The target is the methylated-DNA–protein-cysteine methyltransferase of a Magnetococcales bacterium.

Target sequence: MPLLKTKSGEISYQVKAGALTRLTWGNEYAKNCEDVNVSLELKNYFAGTLKKFNSKVEPEGTIFQKKVWQALLDIPYGTLVTYKDIAKKVNSHPRAVGGAVGKNPIPIIIPCHRVVGSNGALTGFSGGNGLPTKEILIQHEQQNINKEK

Starting binder, a nanobody numbered sequentially along its chain: QVQLVESGGGLVQAGDSLTLSCAASGRTFSTYVMGWFRQHPGKEREFVASIWPITGSTYYADSVKGRFTISRDDVKNMVYLQMNSLKPEDTAVYYCAATGYRNLPGNPENADYWGQGTQVTVSS

Predicted starting complex, target first:
């Protein structure tokens, strides 16, 4: 099953034509076909040993949303950037970027948890239990940034 | 912005307990990972403990795990370090620190704000 218990909560994911399209907290996709490589990468991410996903993503969205989500994929593990930083990279402004970040259909793998407000505030997170889940992901990466293998 | 004032340091005997306090700035307190660092004579500051503002998750250096407890009081905007079973090796200046989410809270170079420090001396 494409369903994993993690420290951030139970997650399920959807793969279509060899690419991730959805990831959510809960068992919504538990009856879908498992991709053993995606499941292994998620397991290793939460074990603290995987720093970069090689699983392919194909999120559905507008051209602007996809541009923002691609910029998120470039944020290194264990680091954080601001909405302003992303806005500069995609030639937009923080409010529009915040909208796109909040609509990310594949959290964790598209690392929207790595984006914070300019004052350091987490501001929002639509996955799991909201801000507590975002903090768990940030904390997980920071704790494991020097863990190899 | 954020002001941090430590208190509670002093001279104690090995095996004793001591509680350090850190008074933090009001409402901006809730946007920082709060932590304690210590500096032994002639050494760099080293991580002791941290507490995260939303989940309340705590982390400890291996050298203090099981003996020290970090906590926070959101009503009073205080951070505490309860130090039990103190050893002479715990002798250091202890600093309260505030680290924004943008940086790793265990690295002293990443802290945004520091207190002035409080001396803890543990005699054998």
């Amino acid at each position: 099953m494409p369903l994993l218990k993690t420290k951030s909560g139970e997650i399920s994911y959807q793969v279509k034509a060899g690419a991730l399209t959805r990831l959510t907290w809960g068992n919504e996709y538990a009856k879908n076909c498992e991709d053993v490589n995606v499941s292994l990468e998620l397991k290793n991410y939460f074990a603290g040993t995987l720093k970069k996903f090689n699983s392919k993503v194909e999120p559905e969205g507008t051209i602007f949303q996809k541009k923002v989500w691609q910029a998120l994929l470039d944020i290194p593990y264990g680091t954080l950037v601001t909405y302003k930083d992303i806005a500069k990279k995609v030639n937009s402004h923080p409010r529009a970027v915040g909208g796109a970040v909040g609509k990310n259909p594949i959290p964790i793998i598209i690392p929207c948890h790595r984006v914070v407000g300019s004052n350091g505030a987490l501001t929002g997170f639509s996955g799991g239990n909201g801000l507590p889940t975002k903090e768990i992901l940030i904390q997980h990466e920071q704790q494991n940034i020097n863990k190899e293998k | 912005q954020v002001q941090l004032v430590e208190s509670g340091g002093g001279l104690v005997q090995a095996g004793d307990s001591l509680t350090l306090s850190c008074a933090a700035s009001g409402r901006t307190f809730s946007t920082y990972v709060m932590g304690w660092f210590r500096q032994h004579p002639g050494k760099e500051r080293e991580f002791v403990a941290s507490i995260w503002p939303i989940t309340g998750s705590t982390y400890y250096a291996d050298s203090v795990k099981g003996r020290f407890t970090i906590s926070r009081d959101d009503v009073k905007n205080m951070v505490y370090l309860q130090m039990n079973s103190l050893k002479p090796e715990d002798t250091a200046v202890y600093y309260c620190a505030a680290t924004g989410y943008r940086n790793l809270p265990g690295n002293p170079e990443n802290a945004d704000y520091w207190g002035q420090g409080t001396q803890v001396t543990v005699s054998s």

All structures and outcomes here are computed rather than measured, with effects on binding judged from predicted complexes.

## Trial 1: P53F+T55N

With P53F+T55N in CDR2, the binder ranks far worse than the starting design. Its Thr55 originally lies against the target's Pro132, Glu135 and Ile136 and hydrogen-bonds to Glu135, while its Pro53 only grazes Glu135. The variant cannot be placed reliably, so its contacts are unknown. Asparagine lacks threonine's methyl group, and phenylalanine exchanges a backbone-restraining ring for a bulky side chain. Either could unsettle the loop, and neither replacement is kept.

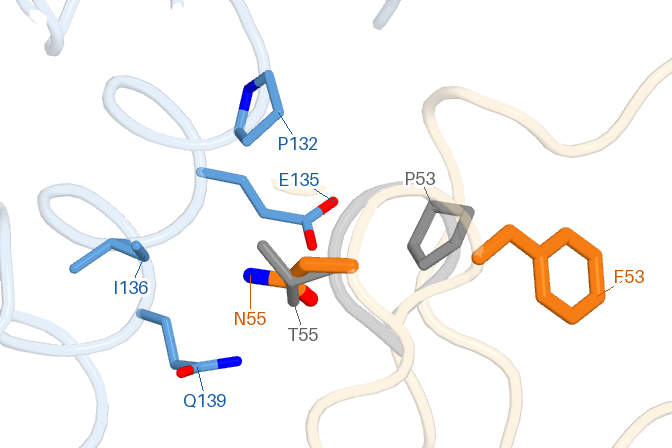
P53F+T55N laid onto the earlier pose near target Pro132, Glu135, Ile136 and Gln139, with old side chains gray, new ones orange and target residues blue. Each close-up shows one of several predicted models, with close polar atoms joined by dashes; the text counts only contacts that most of the models share.

## Trial 2: R102P+L104G

The CDR3 pair R102P+L104G comes out behind in the prediction. In the current lead, still the starting design, Arg102 rests on the target's Thr82 and forms a salt bridge with its Asp85. The binder's Leu104 meets target Gln142 and Ile145. Proline cannot make that salt bridge and glycine has no side chain to bury, which may explain the decline, although the variant's position is too uncertain to tell. Both are dropped.

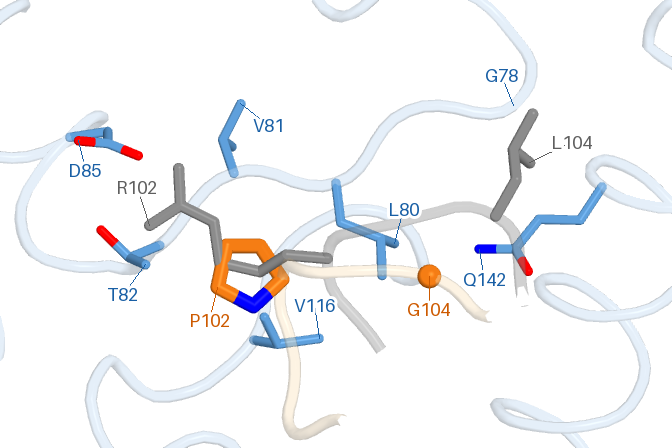
R102P+L104G beside target Leu80, Thr82, Asp85 and Gln142.

## Trial 3: T31R+G56R

Predicted affinity is higher with T31R+G56R. In CDR1, Thr31 only brushes the target's Asn119 and Gly120, whereas the longer Arg31 settles against Asn119. In CDR2, Arg56 remains as marginal to target Glu135 as the glycine was, with no salt bridge. Meanwhile the binder's Trp52 loses contact with target Gln142, and its Arg102 loses the salt bridge to Asp85. The added reach at position 31 may help, but the pair does not isolate it. Both arginines enter the current lead.

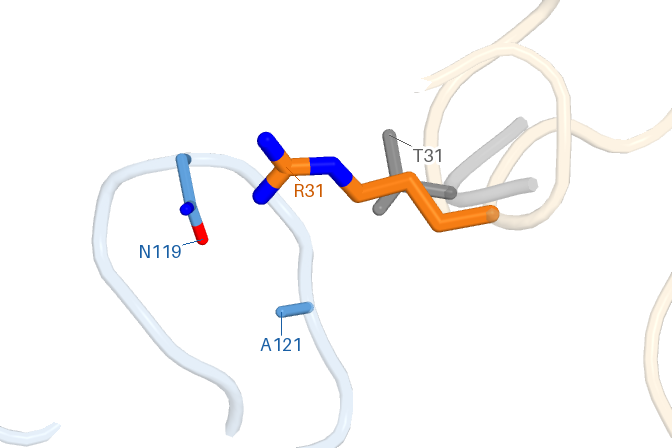
T31R with target Asn119 and Ala121.

## Trial 4: P53I+N103Y

The modelled interaction gets much weaker with P53I+N103Y. Before the change, Asn103 in CDR3 touches the target's Thr79 and hydrogen-bonds to the backbone of its Leu80. Tyrosine is probably too long to repeat that bond, and a branched isoleucine in place of the binder's Pro53 could reshape CDR2. No dependable arrangement emerges to distinguish these possibilities, and the current lead stands.

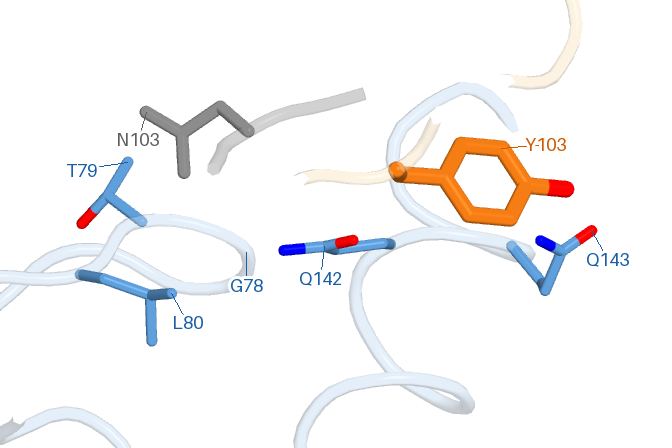
N103Y laid onto the earlier pose, near target Thr79, Leu80 and Gln142.

## Trial 5: Y101F

On its own, Y101F ranks worse. Tyr101 in CDR3 lies against the target's Leu122 and Glu135 and hydrogen-bonds to the latter. Phenylalanine keeps both neighbours and adds target Val116 and Gly120, but has no hydroxyl for the bond. Elsewhere, the binder's Trp52 regains target Gln142 and its Thr55 loses Ile136. The inference is that a polar partner for Glu135 is worth more here than broader nonpolar contact. Tyrosine stays.

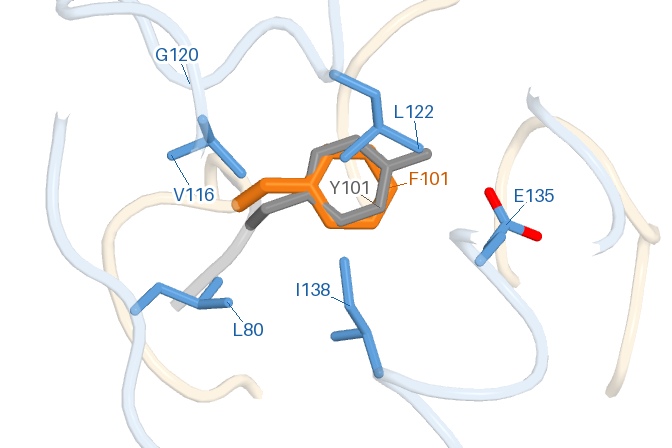
Y101F among target Val116, Gly120, Leu122 and Glu135.

## Trial 6: T55Y+P105V

T55Y+P105V is predicted to be very harmful. In the current lead, Thr55 fits against the target helix at Pro132 and Ile136 and hydrogen-bonds to both Glu135 and Gln139. Pro105, in CDR3, touches Gln142 further along that helix. A tyrosine ring may be too large for the threonine's place, while valine removes proline's restraint on CDR3. The model finds no trustworthy placement, and the pair is discarded with the cause unresolved.

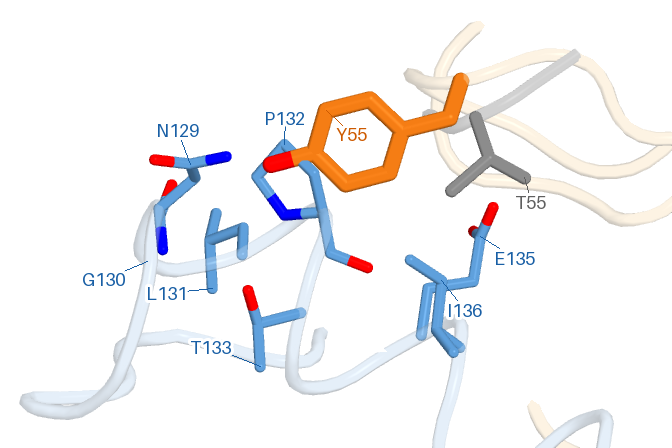
T55Y laid onto the earlier pose, beside target Pro132, Glu135 and Ile136.

## Trial 7: P53L+L104V

The variant P53L+L104V falls far behind in the prediction. The binder's Leu104 had reached the target's Ile145, and valine, though also hydrophobic, may be too short to do so. Pro53 has little contact to lose, so any cost of replacing it would more likely come from loop shape. With the variant's orientation uncertain, both ideas remain inferences. The current lead is unchanged.

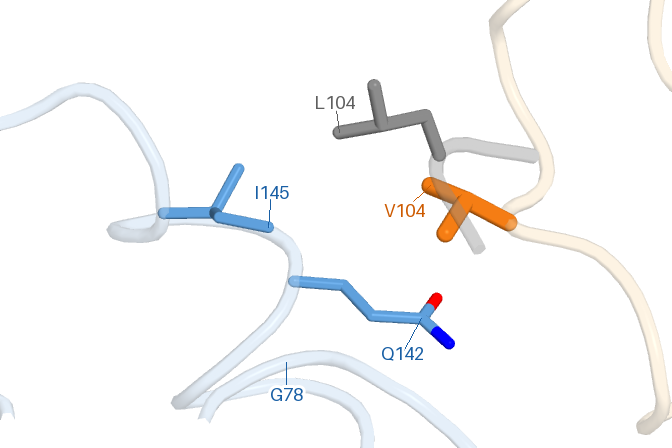
L104V laid onto the earlier pose, near target Gln142 and Ile145.

## Trial 8: R31V+S57I

Predicted affinity is lower for R31V+S57I. The binder's Val31 only skims target Asn119, where arginine made fuller contact. In CDR2, Ile57 still meets the target's Gln139 but cannot form the hydrogen bond that serine made. Both replacements set nonpolar side chains beside target amides, and either lost interaction could account for the result. Arg31 and Ser57 are retained.

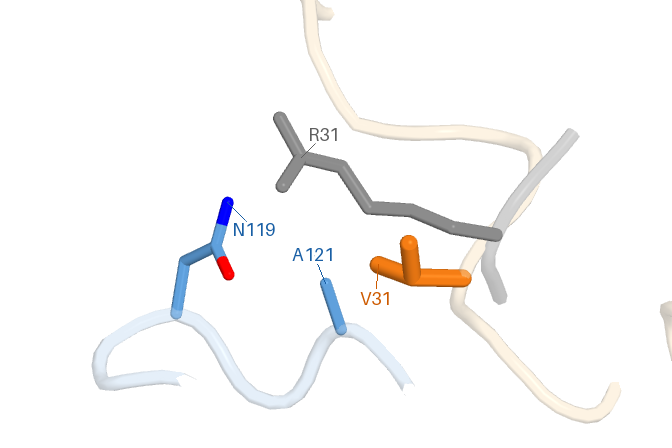
R31V with target Asn119 and Ala121.

## Trial 9: P53E+S57Q

P53E+S57Q ranks far worse than the current lead. Glutamate at binder position 53 would bring a negative charge near the target's Glu135, although uncharged residues there have also appeared only in much poorer variants. Glutamine at 57 can form hydrogen bonds, but may overshoot the target's Gln139, which the short serine reaches. The complex is too poorly defined to check either explanation, and neither replacement is carried forward.

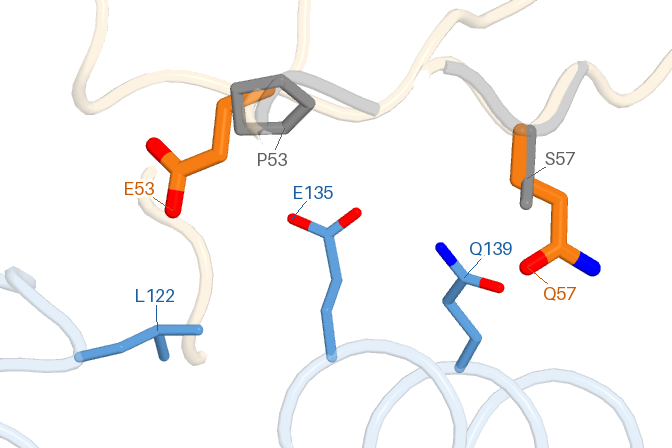
P53E+S57Q laid onto the earlier pose, with target Leu122, Glu135 and Gln139.

## Trial 10: Y101K+P105F

Combining Y101K+P105F makes the modelled interaction far weaker, and no credible binding position remains. Lysine could in principle pair with the target's Glu135, but it lacks the flat ring that the binder's Tyr101 lays against target Leu122. Together with Y101F, this suggests a need for both ring and hydroxyl. However, the bulky phenylalanine replacing the binder's Pro105, next to target Gln142, could equally be responsible. The pair is set aside.

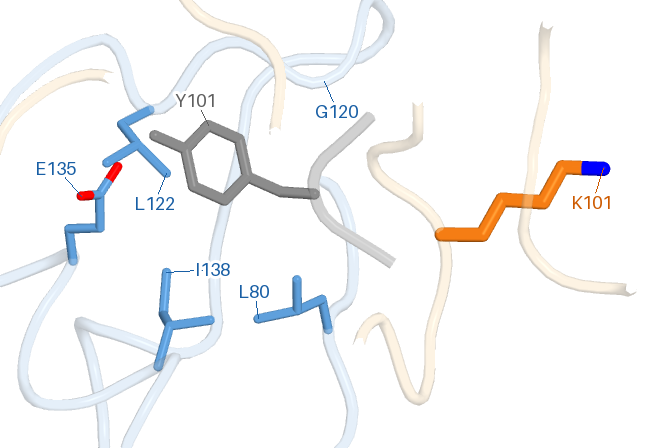
Y101K laid onto the earlier pose, among target Leu122, Glu135 and Ile138.

## Trial 11: L104E

The single replacement L104E is predicted to be highly harmful. The binder's Leu104 makes a hydrophobic contact with the target's Ile145, and with glutamate the model no longer settles on a reliable complex. A carboxylate is costly to strip of water and gains little from an isoleucine. Since glycine and valine also featured in poorer variants, the position seems to favor a nonpolar side chain of leucine's length. Leucine is kept.

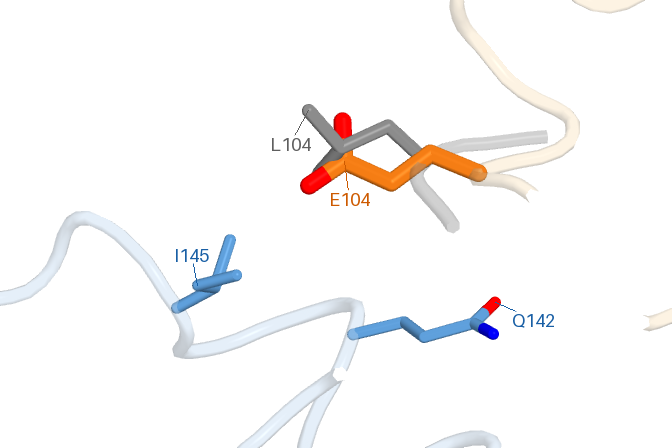
L104E laid onto the earlier pose, beside target Gln142 and Ile145.

## Trial 12: T99V+P108G

T99V+P108G comes out ahead in the prediction. Neither CDR3 position touches the target consistently, before or after. The gains appear elsewhere: the binder's Trp52 contacts target Gln142, its Arg102 contacts Thr82, and the backbone of its Gly106 hydrogen-bonds to Gln142. Exchanging a hydroxyl for a methyl at 99 and freeing the backbone at 108 may let the loop seat differently, though their shares cannot be separated. Both join the current lead.

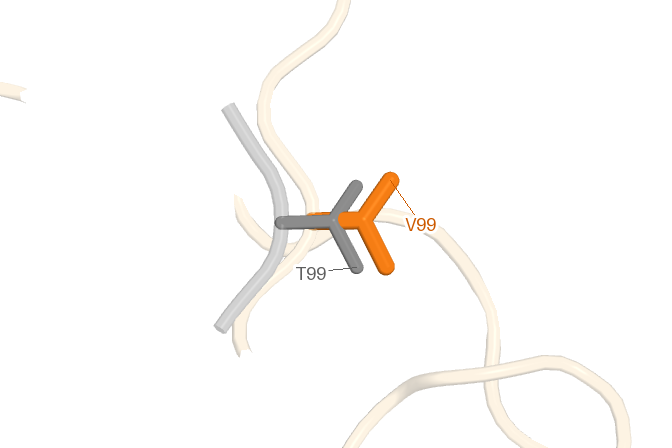
T99V, with no target residue close enough to be drawn.

## Trial 13: E109R

With E109R, the binder ranks better. This CDR3 replacement reverses a charge, yet neither glutamate nor arginine makes lasting contact with the target. The contacts do not explain the gain, which might come from an indirect effect on the loop. Arg109 becomes part of the current lead.

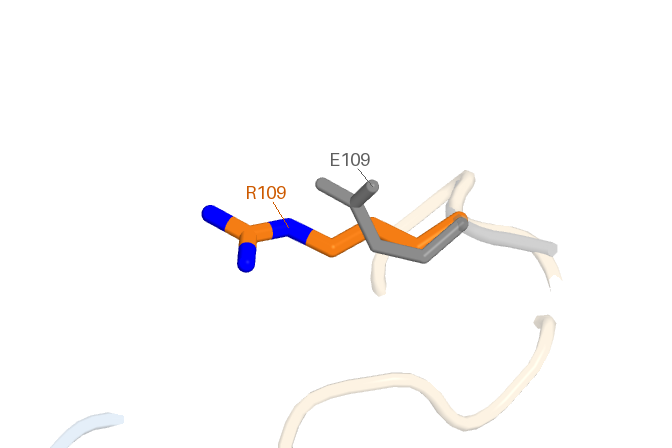
E109R, with no target residue near enough to appear.

## Trial 14: T55S+Y59F

Predicted affinity is far lower with T55S+Y59F, and the variant has no well-defined placement. Each CDR2 replacement removes just one small group. Serine lacks the methyl of Thr55, which probably helps fill the space by the target's Pro132 and Ile136. Phenylalanine lacks the hydroxyl with which Tyr59 hydrogen-bonds to target Gln139 while lying against Gln139 and Gln143. At least one of these groups appears important, so both original residues stay.

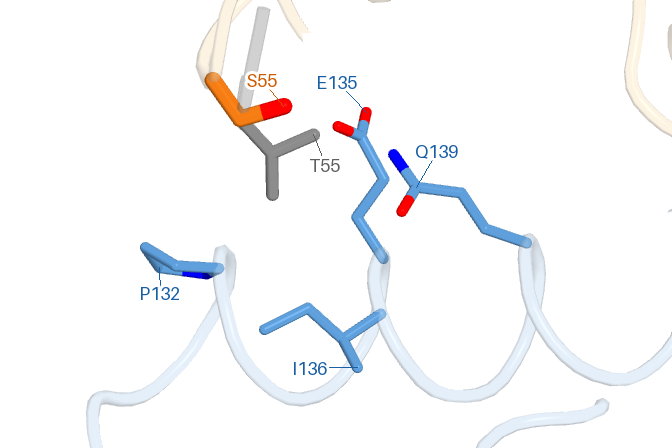
T55S laid onto the earlier pose, near target Pro132, Glu135, Ile136 and Gln139.

## Trial 15: R102L+G106L

The modelled interaction gets stronger with R102L+G106L. The binder's Arg102 had touched target Thr82 and Ser118 and hydrogen-bonded to the Ser118 backbone. Leucine gives up that bond but keeps both neighbours and adds the target's Leu80 and Val116. The binder's Leu106 has no lasting target contact, so the glycine's backbone bond to Gln142 disappears. Its Asn107 also loses contact with target Thr79 and a bond to the Leu80 backbone. Hydrophobic burial at 102 plausibly outweighs these losses, though Leu106 may contribute indirectly. Both are kept.

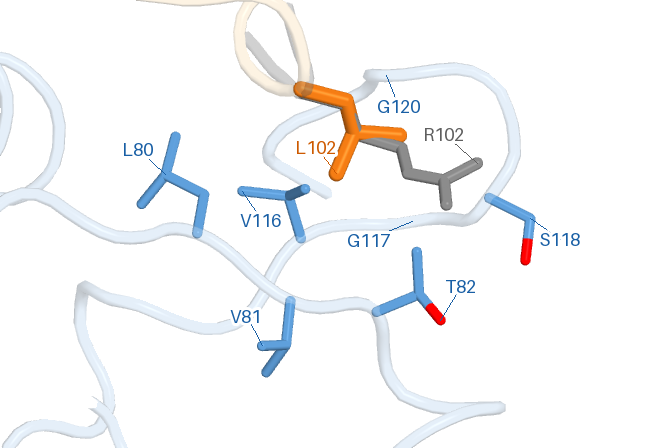
R102L among target Leu80, Thr82, Val116 and Ser118.

## The resulting design

The best design carries T31R+G56R+T99V+R102L+G106L+P108G+E109R. It ranks far better than the start, and its interface is predicted with confidence.

Final sequence: QVQLVESGGGLVQAGDSLTLSCAASGRTFSRYVMGWFRQHPGKEREFVASIWPITRSTYYADSVKGRFTISRDDVKNMVYLQMNSLKPEDTAVYYCAAVGYLNLPLNGRNADYWGQGTQVTVSS

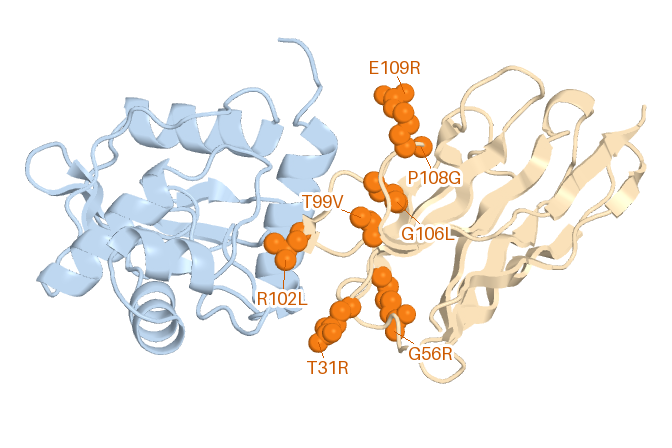
The whole final complex, with the target pale blue, the binder pale orange and side chains that differ from the start as orange spheres.

## What the target wants

The predictions favor a close fit to the target helix running through Glu135, Gln139 and Gln143, supplied largely by CDR2. The binder's Trp52 spreads an aromatic ring along this helix, and its Ile54 covers target Leu122, Leu131 and Pro132, though neither was varied. Binder Thr55, Ser57 and Tyr59 provide hydroxyls for Gln139, with Thr55 also bonding to Glu135. Every variant that alters one of these three or Pro53 ranks worse, although always with a second replacement present.

In CDR3, the predictions favor tyrosine at 101, with a ring for target Leu122 and Ile138 and a hydroxyl for Glu135. They also favor leucine at 104, which ends up against target Gln142. Less certainly, they support leucine at 102 for the target's Leu80 and Val116, and a long arginine at 31 in CDR1, finally beside target Ala121. The clearest things to avoid are removing the Tyr101 hydroxyl and placing an acidic residue at 104, and replacing Pro105 also looks risky. The most room for predicted improvement lies at binder position 102 and at CDR3 positions outside the direct contact surface, such as 99, 108 and 109.